The target, a CopG family transcriptional regulator from Nostocales: MTDNMKADGQMAFRVSQALKDDFVKQVESEGKKPSQVMIELMVEYLSRKNENQVNLIELKQVIERHELEISQLKQQQSELVKKSAA

The starting design, a 90-residue minibinder: QSMAEFMKEVGQWLVDDFKEILNEEESEEIEAAFAEFEEEIDAAEAELKAAGLDSEPTAMEVFLLILLEFESKQIEIAKRKLAEREAAHH

Co-folded model of the target and the binder:
């Protein structure tokens, strides 16, 4: 019993980690961030449940705003690094 | 793993993203905000379980709102830190 519980726990943990690693690798190969893709997938899942349509519209607007702001931060950081290297 | 723990992993992915924008010293405030985010997830999980409202869609919606608020906080921190760094290069 105890040995099976430990083995089951490690097997479930390893399988879960392998799936997460594969997800991260695939998303990064597409030039995207795993956080962004996962957030979008969660919104898509909630939309299929059809439980909070108004909330989902607001969530999508927040996500789009955050993506724009993060893109602007990355541009600003890149320019600061160029000024330091120059 | 629980959904709460999974959301903390997604939160860590966000922290890692912002650490690419910020240097190590600047990232200290992000780490403090992450600890607060973890506490908020745990509190929300406990409240949902106590109320019998811990269905997967309901819990995911609540945790996602907490995650997006955490992301908003990280954005505001990063804006301030980059502005400070820019002023120092002046």
């Amino acid at each position: 019993m105890t040995d099976n519980m430990k083995a089951d726990g490690q097997m479930a943990f390893r399988v879960s980690q392998a799936l997460k690693d594969d997800f991260v690798k695939q998303v990064e190969s597409e030039g995207k961030k795993p956080s962004q893709v996962m957030i979008e997938l969660m919104v898509e899942y909630l939309s299929r449940k059809n439980e909070n349509q108004v909330n989902l519209i607001e969530l999508k607007q927040v996500i789009e705003r955050h993506e724009l702001e993060i893109s602007q931060l990355k541009q600003q950081q890149s320019e600061l690094v160029k000024k330091s290297a120059a | 793993q629980s959904m709460a723990e999974f959301m903390k992993e997604v939160g860590q992915w966000l922290v890692d993203d912002f650490k690419e924008i910020l240097n190590e010293e600047e990232s200290e405030e992000i780490e403090a905000a992450f600890a607060e985010f973890e506490e908020e997830i745990d509190a929300a999980e406990a409240e949902l379980k106590a109320a019998g409202l811990d269905s997967e869609p309901t819990a995911m919606e609540v945790f996602l709102l907490i995650l997006l608020e955490f992301e908003s906080k990280q954005i505001e921190i990063a804006k301030r830190k980059l502005a400070e760094r820019e002023a120092a290069h002046h």

The site was long and mostly helical. The binder's first helix lay along target residues from Lys20 to Met42 and also reached Ile70, Lys74 and Gln77. Its third helix ran from the target's Ile39, Met42 and Leu46 past His66 to Leu80 and beyond. All structures and effects described here came from computation, and none was measured in an experiment.

The first variant, Phe18Trp, enlarged a first-helix ring that rested on the target's Ile70. The modelled interface deteriorated sharply. No reliable binding arrangement emerged, perhaps because the larger indole did not fit where the phenyl ring had sat.

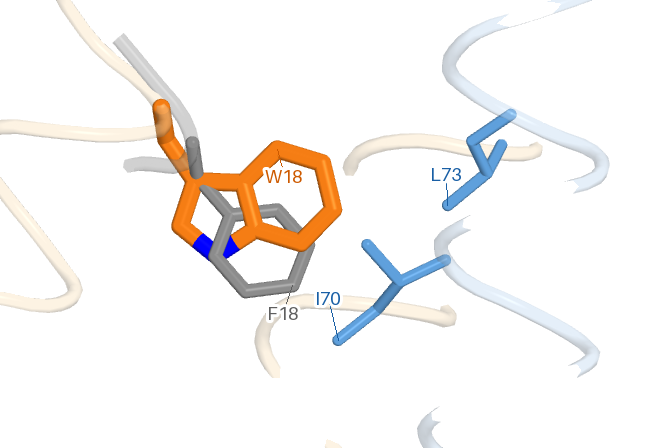
Phe18Trp near target Ile70 and Leu73, with the old side chain gray, the new one orange and the target's residues blue. Each close-up shows one of several predicted models, with close polar atoms joined by dashes; the text counts only contacts that most of the models share.

Glu71Ser shortened a third-helix residue that both hydrogen-bonded to the target's His66 and lay against it. This brought a large deterioration in the modelled interface. Serine kept the hydrogen bond but lost the packing, and a new contact between binder Leu68 and target Leu59 did not compensate. A side chain long enough to cover the histidine seemed to matter.

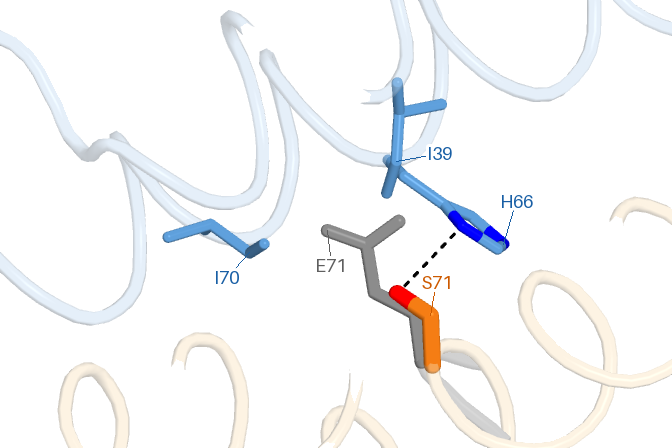
Glu71Ser with target Ile39, His66 and Ile70.

Leu65Lys put a charge on a third-helix position that only grazed the target's Leu59. The modelled interface improved, and this became the working design. Lysine also just brushed Leu59, while binder Met3 gained a contact with target Met11 and binder Glu61 loosened from target Leu46. The contacts offered no clear explanation, though lysine may suit a partly exposed rim better than leucine.

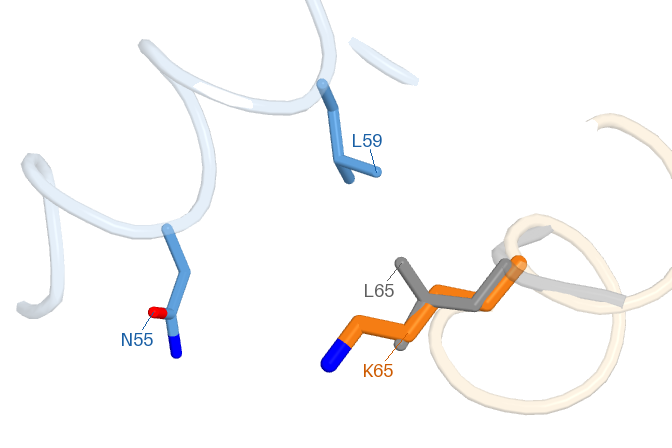
Leu65Lys beside target Asn55 and Leu59.

Next came Phe6Leu + Leu64Glu + Ala78Lys. On the target, Phe6 had touched Phe13 and Met38, Leu64 had met Ile39 and Met42, and Ala78 had sat against Leu73. The modelled interface deteriorated badly, leaving no trustworthy placement. Charges at positions 64 and 78 faced hydrophobic surface, a plausible cause, although the mutations could not be separated.

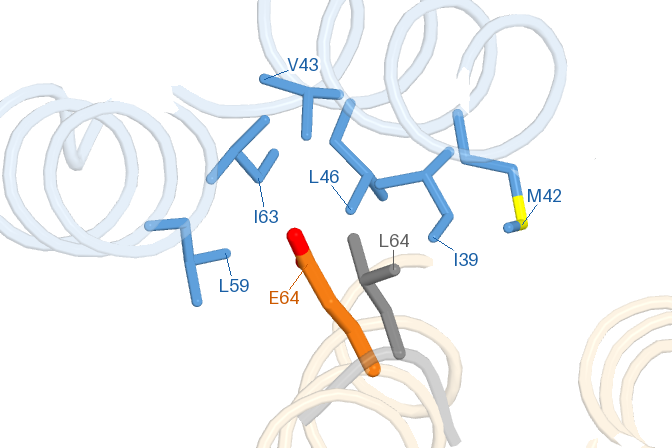
Leu64Glu among target Ile39, Met42, Val43 and Leu46.

In Gln1Leu + Leu68Phe + Ala83Lys, Gln1 had formed hydrogen bonds with the target's Lys20 and Phe13 backbone, Leu68 had nestled among target Ile39, Val62 and Ile63, and Ala83 had skimmed target Gln76. The modelled interface deteriorated steeply, and the binder found no convincing position. A rigid ring may have crowded the space around 68, but the other mutations could have contributed.

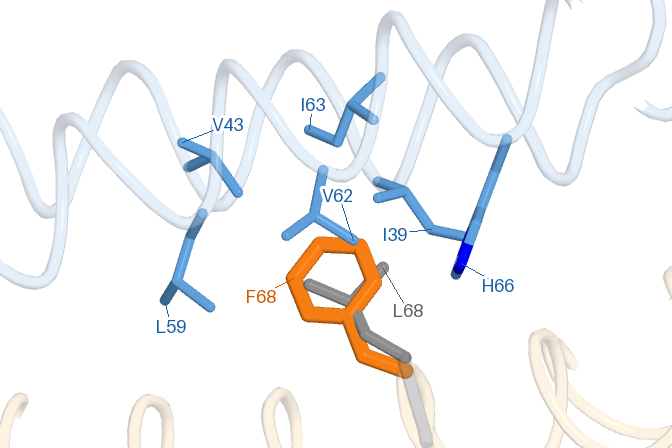
Leu68Phe with target Ile39, Val62, Ile63 and His66.

Glu61Thr + Ser72Ala + Ile75Met altered the third helix. Glu61 had lightly touched target Leu46 and Asn55, and Ser72 target His66, whereas Ile75 had pressed against target His66, Glu69 and Ile70. Here the modelled interface deteriorated greatly, with no dependable complex. Replacing the well-seated, branched isoleucine with flexible methionine was one possible reason.

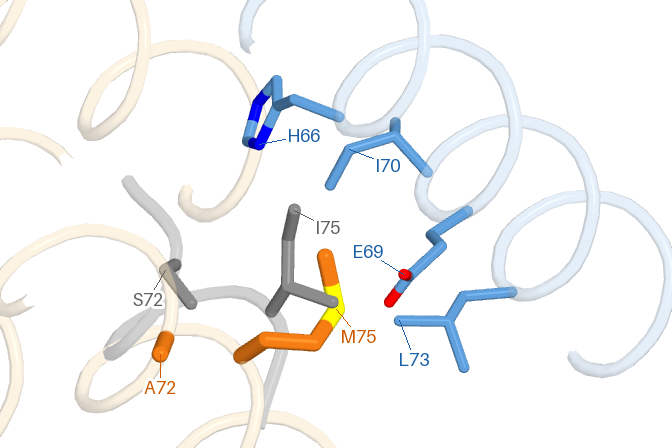
Ile75Met and Ser72Ala facing target His66, Glu69, Ile70 and Leu73.

Phe6Gln + Glu20Leu + Leu64His replaced the ring that lay on target Phe13 and Met38, the acid paired with target Lys33, and the leucine against target Ile39 and Met42. The modelled interface deteriorated severely, and the binder's placement became uncertain. Leucine could not keep the salt bridge, and both other mutations set polar groups against greasy surface, so any of them might have hurt.

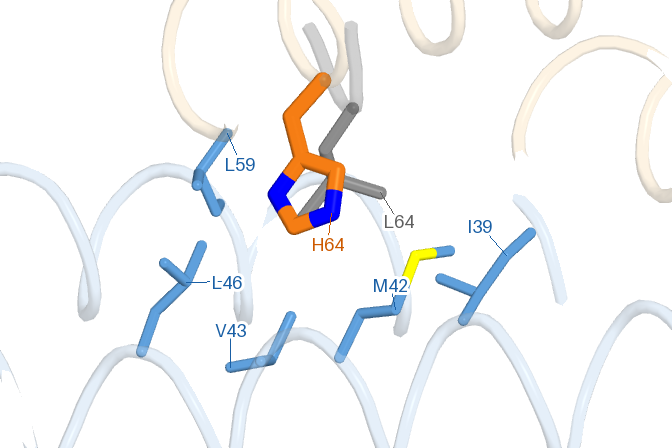
Leu64His near target Ile39, Met42 and Leu46.

Phe6Leu + Ala59Met + Glu71Gln again changed the ring on target Phe13 and Met38, along with an alanine touching target Met11 and the glutamate that hydrogen-bonded to target His66 and lay against it and Ile70. The modelled interface improved, and all three mutations entered the working design.

Gln71 kept both the hydrogen bond and the packing with His66, as serine had not. The binder's Leu6 and Met59 made no lasting target contact, and its Gln1 and Met3 let go of target Phe13 and Met11, while its Val10 and Glu61 settled onto target Met38 and Leu46. Removing a charge while keeping the length at 71 may have helped, but no mutation could be credited alone. The ring at 6 was evidently dispensable.

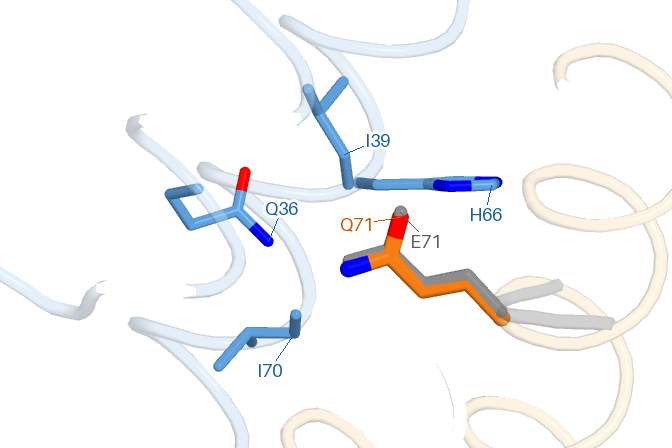
Glu71Gln with target Gln36, Ile39, His66 and Ile70.

Leu82Lys changed a residue late in the third helix that lay among the target's Leu73, Gln76, Gln77 and Leu80. A major deterioration of the modelled interface followed. The binder docked differently, with Lys82 beside target Asn55 and Leu56, suggesting that the leucine had helped anchor this end through hydrophobic contact.

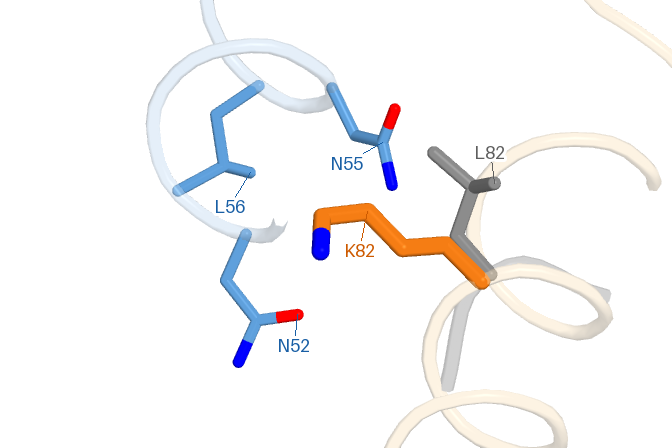
Leu82Lys with target Asn52, Asn55 and Leu56.

In Gln1Lys + Leu6Lys + Phe18Asn, Gln1 had only brushed target Phe13 and Lys20, Leu6 had no consistent partner, and Phe18 had covered target Ile70. The modelled interface deteriorated heavily and yielded no credible arrangement. Losing the hydrophobic ring at 18 seemed the likeliest cause, though it was not tested alone.

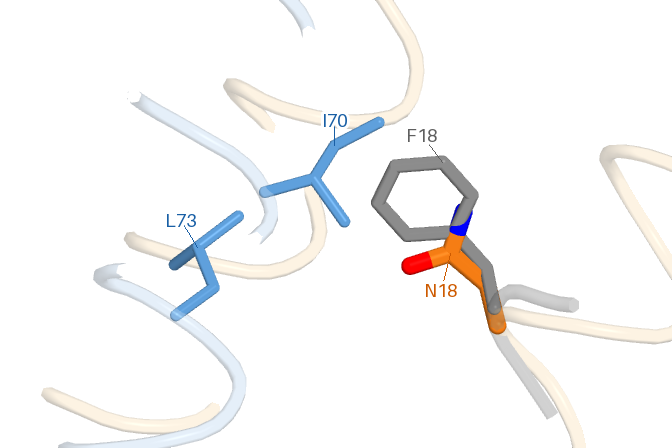
Phe18Asn beside target Ile70 and Leu73.

Leu14Ile + Thr58Leu + Ile75Glu replaced a leucine against target Ser35, a threonine grazing target Glu51, and the isoleucine on target His66, Glu69 and Ile70. The modelled interface deteriorated substantially. The binder adopted another orientation, with Ile14 on target His66, Leu58 lacking a regular partner, and Glu75 on target Ile63, near the like-charged Glu67. An acid at 75 may have been unwelcome beside Glu69 at the original site.

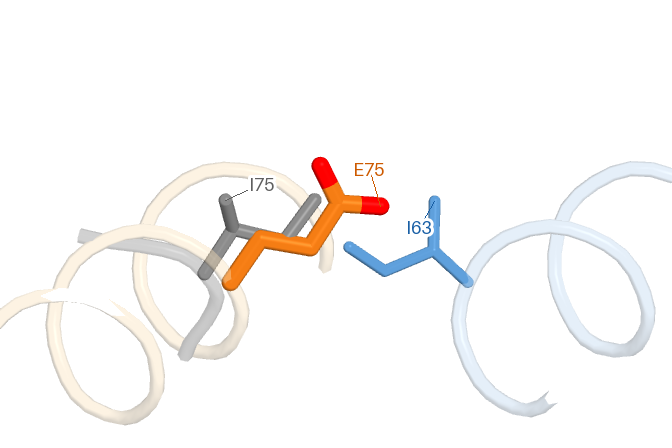
Ile75Glu with target Ile63.

Ser72Asp added a charge where the binder only skimmed the target's His66. The modelled interface stayed about the same, and the working design kept its serine. Aspartate formed a salt bridge with target Arg65 and both hydrogen-bonded to and leaned on His66. However, it sat near the negative target Glu69, and binder Leu68 traded target Ile39 for His66, so gains and losses may have cancelled.

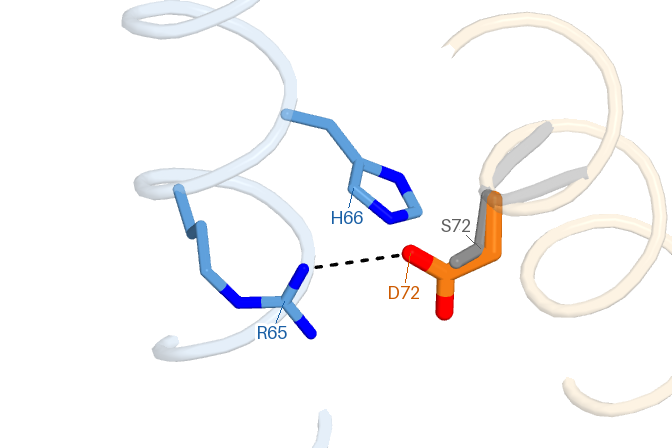
Ser72Asp with target Arg65 and His66.

Lys79Gln neutralized a third-helix lysine that paired with the target's Glu69 and lay along its Leu73. The modelled interface deteriorated by a wide margin. The binder relocated, leaving Gln79 only glancing off target Leu59. The salt bridge had probably helped hold the helices in register.

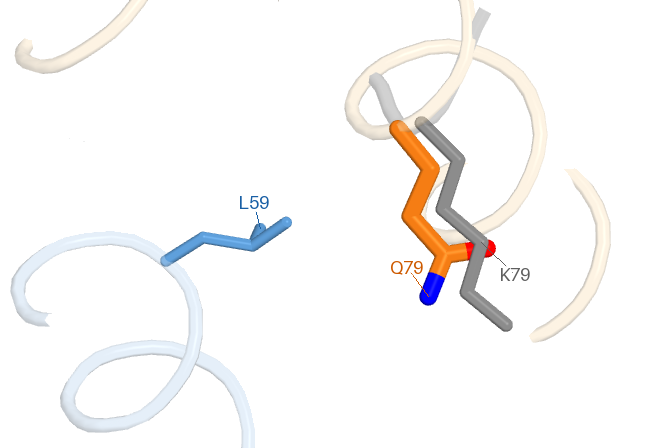
Lys79Gln with target Leu59.

Leu14Ala + Glu61Gln + Gln71Glu trimmed the leucine on target Ser35, neutralized the glutamate on target Leu46, and restored the original acid at target His66. The modelled interface deteriorated considerably. Gln61 still met Leu46, and Glu71 kept its hold on His66 while adding a hydrogen bond to target Gln36. Ala14 scarcely reached Ser35, though binder Val10 now touched it. Lost bulk at 14 or the returning charge at 71 could have outweighed the extra bond.

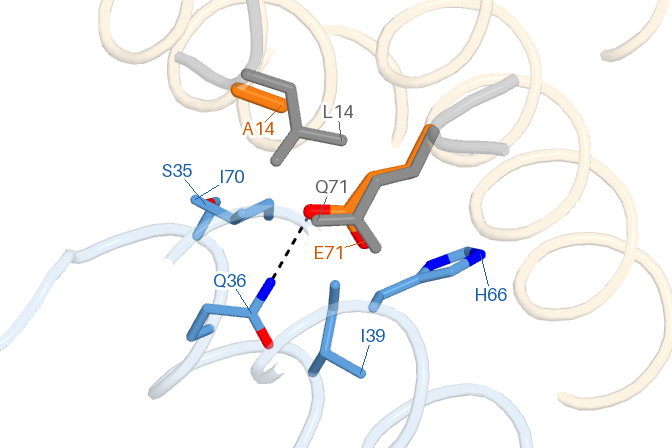
Gln71Glu and Leu14Ala with target Ser35, Gln36 and His66.

Leu14Phe + Met60Glu + Leu68Val changed the leucine on target Ser35, the methionine against target Met42, Tyr45 and Leu46, and the leucine among target Ile39, Val62 and Ile63. The modelled interface deteriorated drastically. The binder shifted: Phe14 moved to target His66, Glu67 and Ile70, Glu60 paired with target Lys60, and Val68 exchanged target Ile39 for Leu59. Binder Asp17 and Glu20 gained salt bridges to target Lys74, but these apparently could not replace the lost grip around target Met38 and Met42.

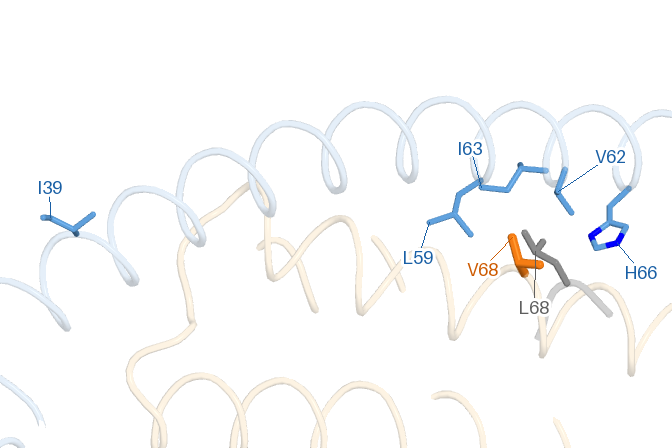
Leu68Val with target Ile39, Leu59, Val62 and Ile63.

In Glu9Thr + Glu39Ala + Glu61Asn, Glu9 had formed a salt bridge with target Lys20, the second helix's Glu39 had no persistent target contact, and Glu61 had rested on target Leu46. The modelled interface improved, making this the working design. Thr9 hydrogen-bonded to Lys20 and lay against it. Asn61 kept the Leu46 contact and hydrogen-bonded to target Asn55, as binder Lys65 now did too. That small polar network may explain the gain, though the variant also shed three negative charges at once.

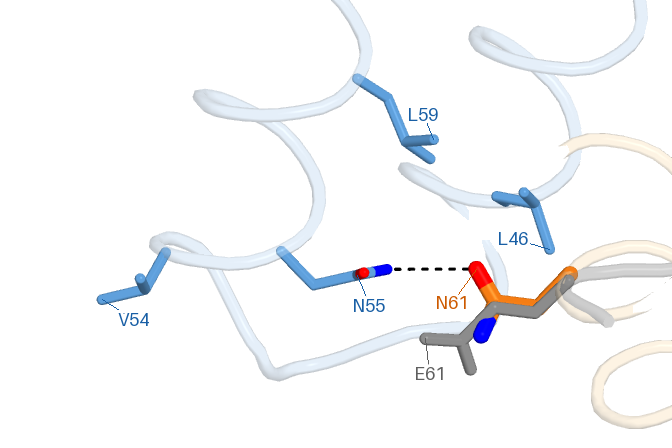
Glu61Asn with target Leu46, Val54, Asn55 and Leu59.

Asp17Asn + Asp54Asn + Ile75Thr changed an aspartate hydrogen-bonded to target Ser35, a loop aspartate with no stable partner, and the isoleucine on target His66, Glu69 and Ile70. The modelled interface deteriorated sharply, with no reliable docking. Threonine kept the branching at 75 but offered less hydrophobic surface, which may have mattered, as may the lost charge at 17.

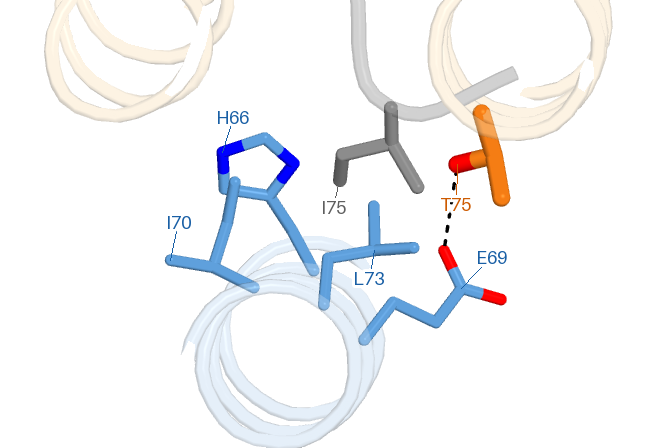
Ile75Thr facing target His66, Glu69, Ile70 and Leu73.

Ile21Ala shrank a first-helix residue that lay against the target's Lys74 and Gln77. The modelled interface deteriorated greatly, and no well-defined complex remained. Even these polar target residues have hydrocarbon stems, and isoleucine probably supplied packing against them that alanine could not.

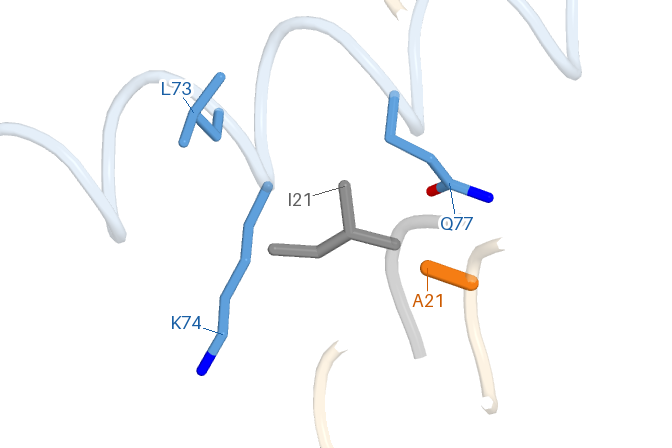
Ile21Ala beside target Leu73, Lys74 and Gln77.

Ile21Glu + Ile75Asp + Lys79Glu placed acids at the isoleucine on target Lys74 and Gln77, the isoleucine on target His66, Glu69 and Ile70, and the lysine on target Glu69 and Leu73. The modelled interface deteriorated severely, without a convincing placement. The likely reasons were lost hydrophobic packing and repulsion from Glu69 where a salt bridge had been.

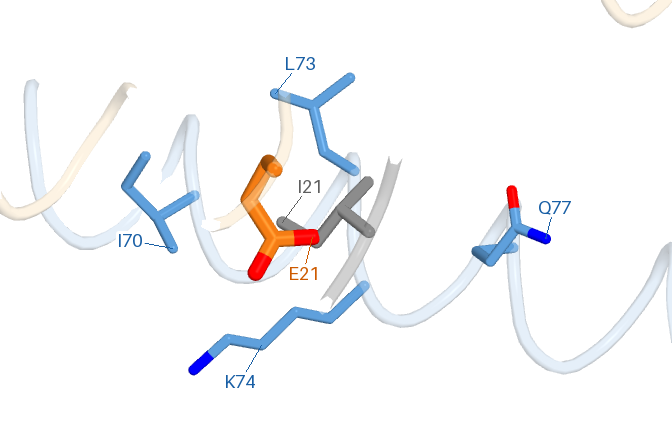
Ile21Glu with target Ile70, Leu73, Lys74 and Gln77.

The best design overall carried Phe6Leu + Glu9Thr + Glu39Ala + Ala59Met + Glu61Asn + Leu65Lys + Glu71Gln. Its interface was predicted with confidence and was much improved over the start.

Its sequence: QSMAELMKTVGQWLVDDFKEILNEEESEEIEAAFAEFEAEIDAAEAELKAAGLDSEPTMMNVFLKILLEFQSKQIEIAKRKLAEREAAHH

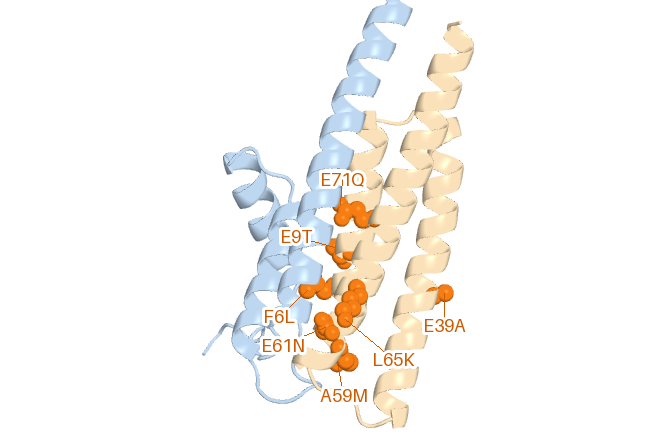
The whole final complex, with the target pale blue, the binder pale orange and the side chains that differ from the start as orange spheres.

For this target, the predictions favored a long hydrophobic face with closely fitted side chains. Single mutations gave the clearest evidence: the binder did best with Phe18 on target Ile70, Ile21 against target Lys74 and Gln77, Leu82 between target Leu73 and Leu80, and a positive Lys79 opposite target Glu69. Position 71 favored a long polar side chain that both covered and hydrogen-bonded to target His66, with glutamine in the best design.

Combined mutations suggested, less directly, keeping the binder's Leu14, Met60, Leu64, Leu68 and Ile75 against the target surface running from Ser35 through Ile39, Met42, Leu46 and Ile63 to Ile70. Binder Trp13 lay among target Phe23, Val24, Pro34 and Met38 at both start and finish, but was never varied.

The room for change lay at the edges, where the predictions favored polar residues: the binder's Thr9 by target Lys20, and its Asn61 and Lys65 by target Asn55. They disfavored charges on the hydrophobic face, enlarging or shrinking its well-fitted residues, and giving up packing for an extra hydrogen bond or salt bridge.